# An antibody Fv against a Bacteroidales DUF2442 protein

The binder covers a surface made almost entirely of loops on a DUF2442 domain-containing protein from Bacteroidales. Its heavy chain lies over a leucine and two tryptophans, while its light chain reaches across a more polar stretch bearing acidic side chains. The structures and binding outcomes here all come from computation, with no experimental measurement behind them.

Target sequence: MLQLVWVTDAQYMGGYKIAVTFNDGKSKTVDLESHLTGQVLSPLKDLDLFRTFKVTGWTIEWANGSDIAPEFLYNC

Starting Fv: VH: QVQLQQSGAEVKKPGSSVKVSCKASGGTISGMLTSWVRQAPGQGLEWMGGIILIIGPINYAQKFQGRVTITADESTSTAYMELSSLRSEDTAVYYCAQIEFPDYSKVYWGKGTLVTVSS VL: SYVLTQPPSASGTPGQRVAISCSGSNSKIRYYDVHWYQQLPGAAPKLLIYSNDKRPSGVPDRFSGSNSGTSASLAISRLQSEDEADYYCAAIKRSRLISVFGGGTKVTVL

This is the structural model for those sequences.
């Protein structure tokens, strides 16, 4: 069975970059700029909105309701 | 294939509690999302809450907050839902469902447990 | 809390296309993953569509789903007598794993 991953911490690193820590202790900085597409994620190109992210239940969520799957962050 | 066995039908008095079990065979519950869903006679499906064992109870529906407790025991591959302060409107079939997580591509349903609340 | 609305019923004759809407209490269904379940009389529900528009293995391609952002829809093309059932949408807020079901739609095959 694949290991289940979730986000435990997230810190803004400037631009569209977020330093993400996972339940296994791994940390990485992800650059989301090229992924902010489509109806749900394209509004996050507004940096004031982008910086509203916080860890909710088990991944990051923005103030407008957008979220990103933790396995996407883990594997990108 | 995962198969889910739920505990048998129950008749309860108002004000009491019920604890329904859901045992998985042919698989494990630790990485699966276990969801509890009820259906009153002639009514629709109503989500009550869920658990992922390695994270814990994830959330409860606001309507049931304070009355529902969802737990699991990995060693027996069994999930539990306990509903307290029962009323007649809690009469329903209670389903457990195990959902492949995180992609939701497969769902296994128990056969349901009828809980009747009557005085 | 978030409420999903479905029409209480829909009908068609064999061979027709039937569509069932699922709309949220606000315009934010785009932030939810929508799943669809079929429930035959006396049976537990069965997954029909997951993640807005994906079909599990074994579900015929005449079932399709979509999420426009303001509403979701299930379509049944080439309607068959065995499609007579109740259909439920479910919306899941992925970051919080909160779910809600729509009220259900009884599909009648005339």
């Amino acid at each position: 069975m694949l290991q289940l991953v979730w986000v435990t911490d997230a810190q803004y690193m400037g631009g569209y970059k977020i330093a993400v820590t996972f339940n296994d202790g791994k940390s990485k900085t992800v650059d989301l700029e090229s992924h902010l597409t489509g109806q749900v994620l394209s509004p996050l190109k507004d940096l004031d909105l982008f910086r509203t992210f916080k860890v909710t239940g088990w991944t990051i969520e923005w103030a407008n309701g957008s979220d990103i799957a933790p396995e996407f962050l883990y594997n990108c | 294939q995962v198969q889910l066995q739920q505990s048998g039908a129950e008749v309860k008095k108002p004000g009491s509690s019920v604890k329904v079990s859901c045992k998985a065979s042919g698989g494990t519950i630790s990485g699966m999302l276990t969801s509890w869903v009820r259906q009153a006679p002639g009514q629709g499906l109503e989500w009550m809450g869920g658990i992922i064992l390695i994270i814990g109870p994830i959330n409860y529906a606001q309507k049931f907050q304070g009355r529902v407790t969802i737990t699991a025991d990995e060693s027996t591959s069994t999930a539990y839902m306990e509903l307290s302060s029962l009323r007649s409107e809690d009469t329903a079939v209670y389903y457990c469902a195990q959902i492949e997580f995180p992609d939701y591509s497969k769902v296994y349903w128990g056969k349901g447990t009828l809980v009747t609340v009557s005085s | 809390s978030y409420v999903l609305t479905q029409p209480p019923s829909a009908s068609g004759t064999p061979g027709q296309r039937v569509a069932i809407s699922c709309s949220g209490s606000n315009s934010k269904i785009r932030y939810y993953d929508v799943h669809w379940y079929q429930q035959l009389p006396g049976a537990a529900p069965k997954l029909l569509i997951y993640s807005n528009d994906k079909r599990p293995s074994g579900v015929p391609d005449r079932f399709s789903g979509s999420n426009s952002g303001t509403s979701a829809s299930l379509a049944i093309s080439r309607l068959q007598s065995e499609d007579e059932a109740d259909y439920y949408c479910a919306a899941i807020k992925r970051s919080r794993l909160i779910s809600v079901f729509g009220g259900g739609t009884k599909v009648t095959v005339l």

Numbering is sequential along each chain. The prefixes H: and L: mark the binder's heavy and light chains, and unprefixed residues belong to the target. Each variant is made from, and compared with, the best design so far, called the working design.

## The heavy chain over Leu4, Trp6 and Trp58

The first variant has glutamate in place of H:Gly31, which makes no lasting contact, and methionine in place of H:Ile55, which rests on Trp6. It is predicted to come out ahead of the starting design, and both edits are kept. The glutamate grazes Leu2 and Leu4, and the methionine spans Trp6 and Trp58. Its longer, flexible chain may suit the two rings, though this comparison cannot separate the edits.

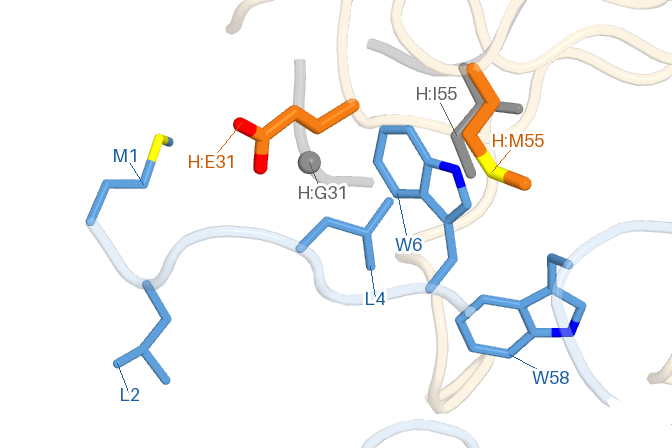
Glutamate in place of H:Gly31 and methionine in place of H:Ile55 near Leu2, Leu4, Trp6 and Trp58, with old side chains gray, new ones orange and target residues blue. These views use one predicted model apiece and draw its polar contacts as dashes; only those that persist from model to model count as bonds in the text.

Next comes leucine in place of H:Phe101, which lies against Leu4 and Trp58. The computed verdict is an improved binder, and this becomes the working design. Leucine keeps both partners, and neighboring H:Pro102 regains a contact with Glu71 lost in the previous step. The smaller side chain probably lets the loop settle more comfortably.

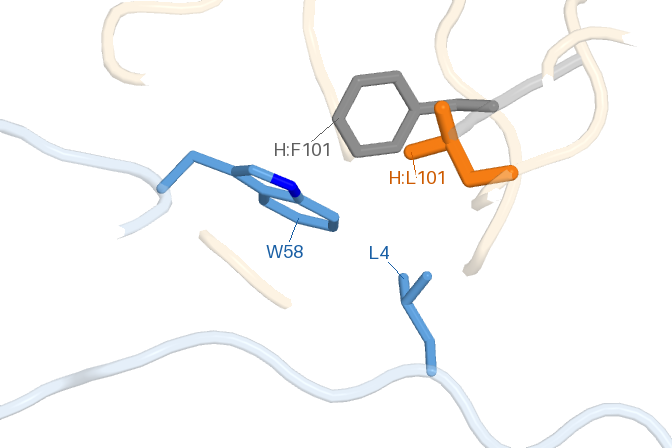
Leucine in place of H:Phe101, beside Leu4 and Trp58.

## Around Glu61, Asp67 and the neighboring loops

Glycine in place of L:Arg96 removes a side chain that leans on Thr56 and forms a salt bridge with Glu61. The edit is predicted to be strongly unfavorable for binding and is dropped. No reliable bound arrangement emerges. Losing the charge pair and loosening the backbone could both contribute.

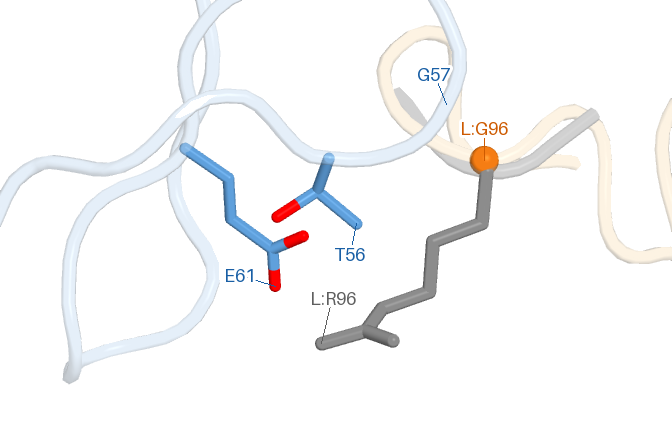
Glycine in place of L:Arg96, with Thr56, Gly57 and Glu61.

Another variant combines leucine in place of H:Ile52, which touches Trp58, with lysine in place of L:Tyr31, which covers Val40, Asn64, Gly65 and Ser66. Of the two designs, the working design is by far the better predicted binder. The variant cannot be placed on the target with confidence, and either edit could be responsible.

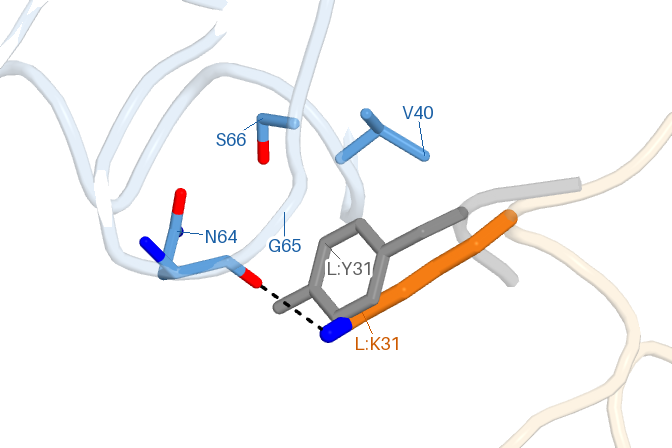
Lysine in place of L:Tyr31, with Val40, Asn64, Gly65 and Ser66.

Asparagine in place of L:Arg94 comes together with glutamate in place of L:Arg96. The first arginine pairs with Asp67 and touches Ala69, while the second pairs with Glu61. The modelling suggests these edits leave the binder far less potent, with no dependable docking geometry. The likely trouble is that both salt bridges are removed and a negative charge is offered to an acidic patch.

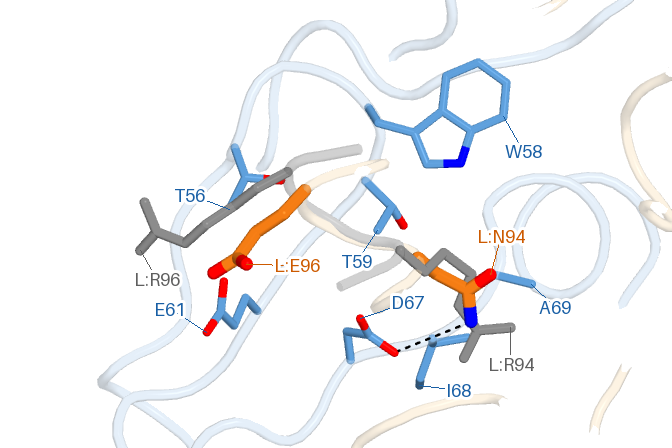
Asparagine in place of L:Arg94 and glutamate in place of L:Arg96, near Thr56, Glu61, Asp67 and Ala69.

## The flanks of Trp58

With tryptophan in place of H:Leu101, the residue lying against Leu4 and Trp58 becomes aromatic again. Predicted affinity falls sharply, so leucine stays. Tryptophan reaches the same partners, but L:Arg30 loses Val40. Since leucine also outperforms phenylalanine, I suspect that bulky rings here disturb how the Fv sits.

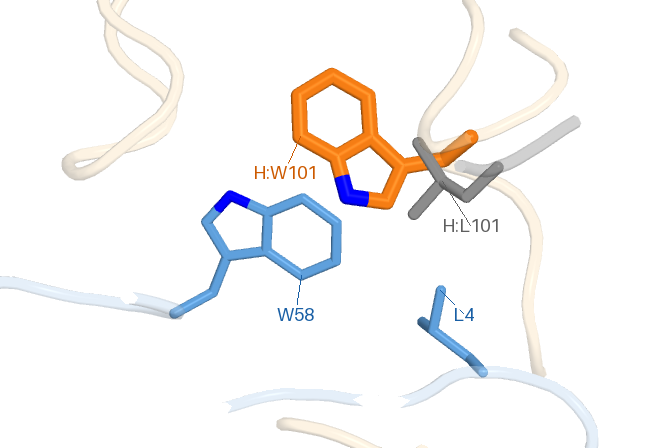
Tryptophan in place of H:Leu101, beside Leu4 and Trp58.

Isoleucine in place of H:Met55 restores the starting residue at a position that now touches Trp6, Gly57 and Trp58. If tested, this variant is expected to fall far behind the working design. Isoleucine reaches both tryptophans but misses Gly57. This reversal isolates the value of methionine, whose unbranched chain presumably follows the surface better.

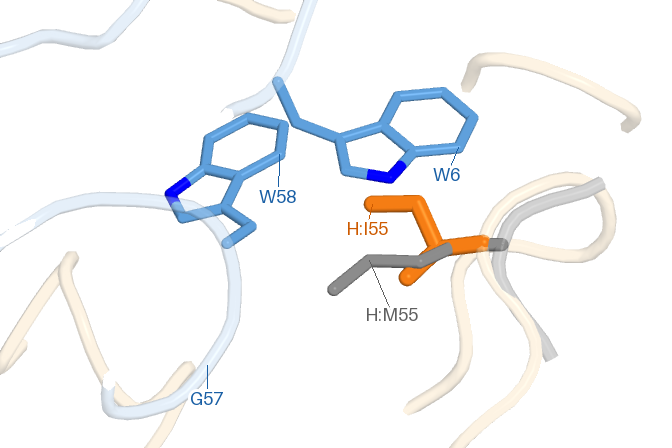
Isoleucine in place of H:Met55, with Trp6, Gly57 and Trp58.

Valine in place of H:Leu101, against Leu4 and Trp58, is paired with asparagine in place of L:Lys93, which hydrogen-bonds to the Gly65 backbone and pairs with Asp67. The computed verdict is a severely impaired binder with no trustworthy bound structure. Shorter hydrophobic reach, the lost charge or both might explain it.

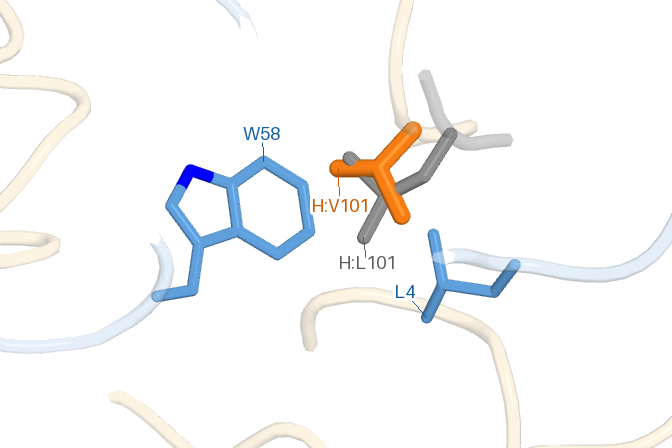
Valine in place of H:Leu101, with Leu4 and Trp58.

## Across the loops from Gln39 to Ala69

Glutamine in place of L:Tyr31 changes only the ring that covers Val40 and the stretch from Asn64 to Ser66. It is predicted to be very unfavorable for binding. Glutamine hydrogen-bonds to the Asn64 backbone and still touches Gly65, but gives up Val40 and Ser66. The new bond apparently cannot replace the ring's broad coverage.

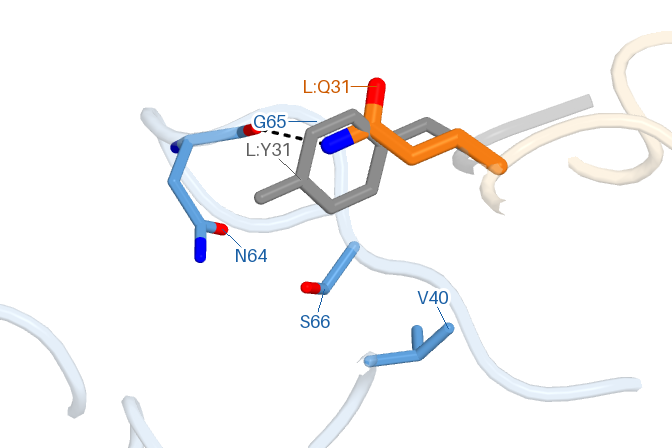
Glutamine in place of L:Tyr31, with Val40, Asn64, Gly65 and Ser66.

Lysine in place of H:Pro57 alters a position with no persistent target contact. Of the two, the working design is again the better predicted binder. Lysine only brushes Thr56 and Gly57, and H:Glu31 loses Leu4, although H:Pro102 and L:Ser95 gain contacts. These mixed changes do not explain the result; proline may help hold its loop in shape.

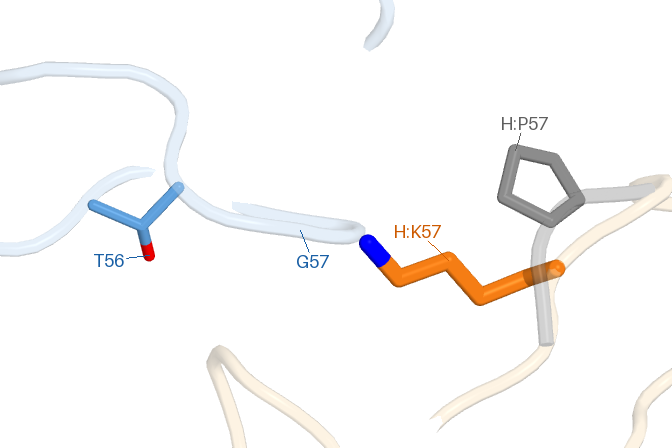
Lysine in place of H:Pro57, near Thr56 and Gly57.

Leucine in place of L:Arg94 puts a hydrocarbon where arginine meets Asp67 and Ala69. By the prediction, this renders the binder much less potent. Leucine touches both residues and adds packing and a backbone hydrogen bond to Trp58, but the salt bridge is gone and L:Arg30 no longer lies against Gln39. Charge pairing seems to matter more here than extra packing.

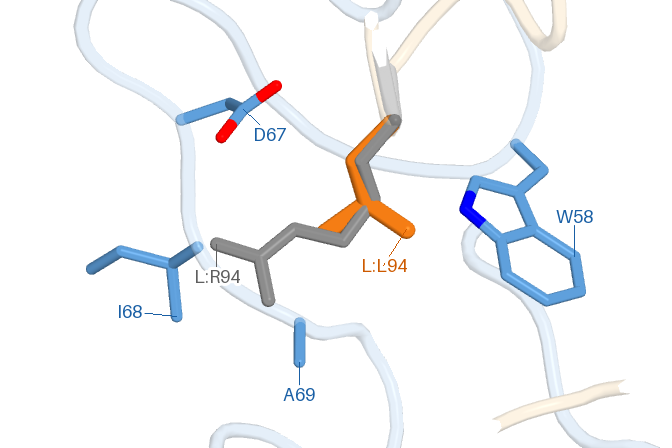
Leucine in place of L:Arg94, with Trp58, Asp67, Ile68 and Ala69.

Asparagine in place of L:Tyr31 puts a short amide where the ring spans Val40 and Asn64 to Ser66. Computed affinity drops steeply. Like glutamine, asparagine bonds to the Asn64 backbone and keeps Gly65, and this time L:Arg30 also loses Val40. Reduced coverage is again the probable cause.

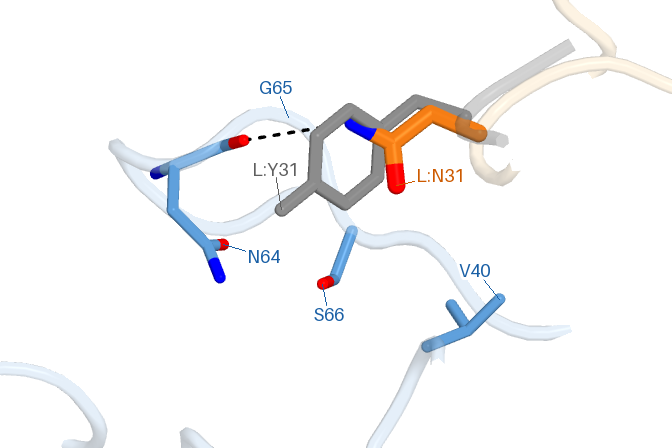
Asparagine in place of L:Tyr31, with Val40, Asn64, Gly65 and Ser66.

Arginine in place of L:Lys93 preserves the charge of a residue engaging Asp67 and the Gly65 backbone. The variant is expected to come out behind the working design. Arginine trades both partners for Glu61, while L:Ser68 loses its backbone hydrogen bond to Gln39 and L:Arg94 leaves Ala69. Where the charge sits appears to matter as well as its sign.

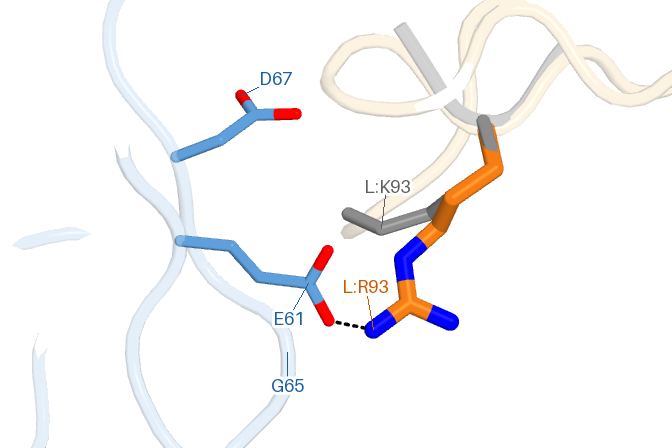
Arginine in place of L:Lys93, with Glu61, Gly65 and Asp67.

Arginine in place of L:Tyr31 offers a long, charged side chain to the ring's partners, Val40 and Asn64 to Ser66. The edit is modelled as strongly unfavorable for binding. Arginine bonds to the Asn64 backbone and lies along Asn64 and Gly65. Like both amides, it misses Val40 and Ser66, suggesting that length cannot substitute for a broad aromatic face.

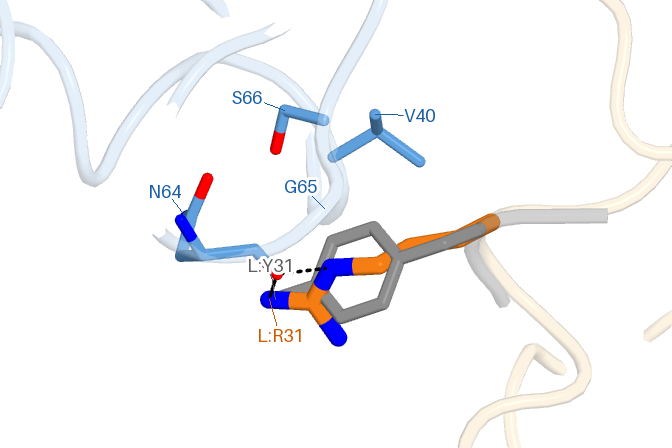
Arginine in place of L:Tyr31, with Val40, Asn64, Gly65 and Ser66.

Isoleucine in place of H:Leu101, against Leu4 and Trp58, accompanies histidine in place of L:Arg30, which rests on Gln39 and Val40 and hydrogen-bonds to Gln39. Between this variant and the working design, the prediction greatly favors the working design. Both new residues keep their packing partners, but the hydrogen bonds to Gln39 from L:Arg30 and L:Ser68 disappear, and L:Tyr31 leaves Asn64. A weaker hold around Gln39 is plausible, though isoleucine's different branching could also contribute.

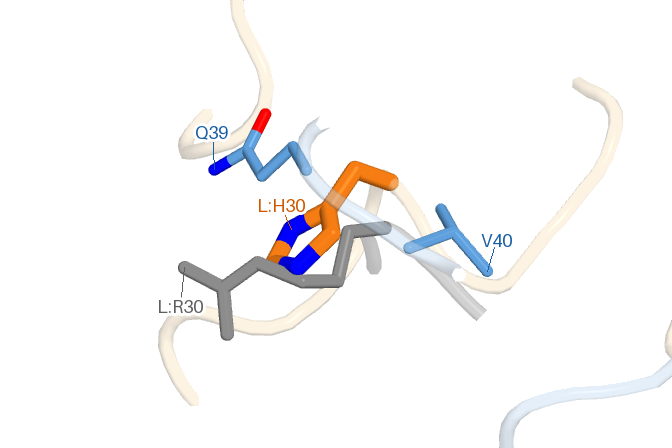
Histidine in place of L:Arg30, beside Gln39 and Val40.

## The two sides of CDR-L3

Lysine in place of L:Leu97 introduces a charge where leucine sits against Trp58. The binder is predicted to become far less potent, so leucine stays. Lysine leaves Trp58 and merely skims Thr56, while L:Arg96 loses both Thr56 and its salt bridge to Glu61. Leucine probably helps position its neighbor as well as covering the ring.

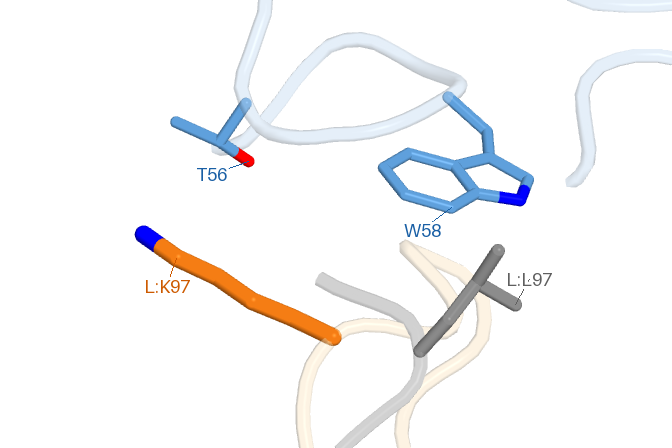
Lysine in place of L:Leu97, with Thr56 and Trp58.

Phenylalanine in place of L:Ile92 enlarges a residue that makes no sustained contact with the target. Predicted affinity improves, and the edit is kept. Phenylalanine makes no sustained contact either, and H:Leu101 loses Leu4, so the contacts do not explain the gain. The ring might support the loop from within the Fv.

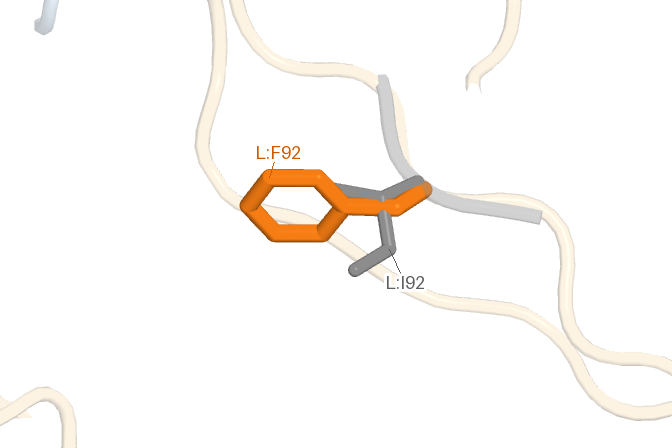
Phenylalanine in place of L:Ile92, with no target residue close enough to be drawn.

## The interface as a whole

The best design carries glutamate in place of H:Gly31, methionine in place of H:Ile55, leucine in place of H:Phe101 and phenylalanine in place of L:Ile92. It is predicted to bind far better than the starting Fv, and its interface is modelled with confidence.

Final Fv: VH: QVQLQQSGAEVKKPGSSVKVSCKASGGTISEMLTSWVRQAPGQGLEWMGGIILIMGPINYAQKFQGRVTITADESTSTAYMELSSLRSEDTAVYYCAQIELPDYSKVYWGKGTLVTVSS VL: SYVLTQPPSASGTPGQRVAISCSGSNSKIRYYDVHWYQQLPGAAPKLLIYSNDKRPSGVPDRFSGSNSGTSASLAISRLQSEDEADYYCAAFKRSRLISVFGGGTKVTVL

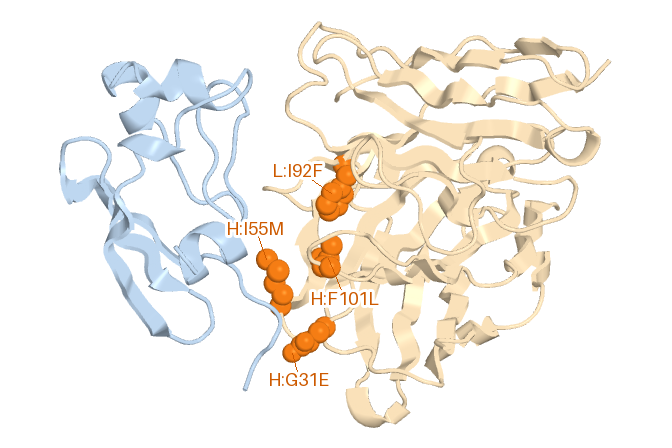
The final complex, with the target pale blue, the binder pale orange and the side chains that differ from the start as orange spheres.

Over Leu4, Trp6 and Trp58, the predictions favor a close-fitting hydrophobic cover. That means flexible methionine at H:55, leucine in preference to a large ring at H:101, and leucine over lysine at L:97, with H:Ile52 and H:Ile54 completing the patch. They also favor keeping H:Pro57 and using phenylalanine at L:92, perhaps for loop support. H:Glu31 was never tested alone, so its contribution is unknown.

On the polar side, they favor well-placed positive charges: L:Arg94 at Asp67, L:Arg96 at Glu61 and L:Lys93 at the Gly65 backbone. These surround L:Ser95, which is never edited and hydrogen-bonds to Thr56, Trp58, Glu61 and Asp67. Nearby, L:Arg30 holds Gln39, and the preferred residue at L:31 is tyrosine, spanning Val40 and Asn64 to Ser66. The predictions argue against removing the arginine salt bridges, crowding Trp58 or trading that tyrosine's broad contact for a hydrogen bond.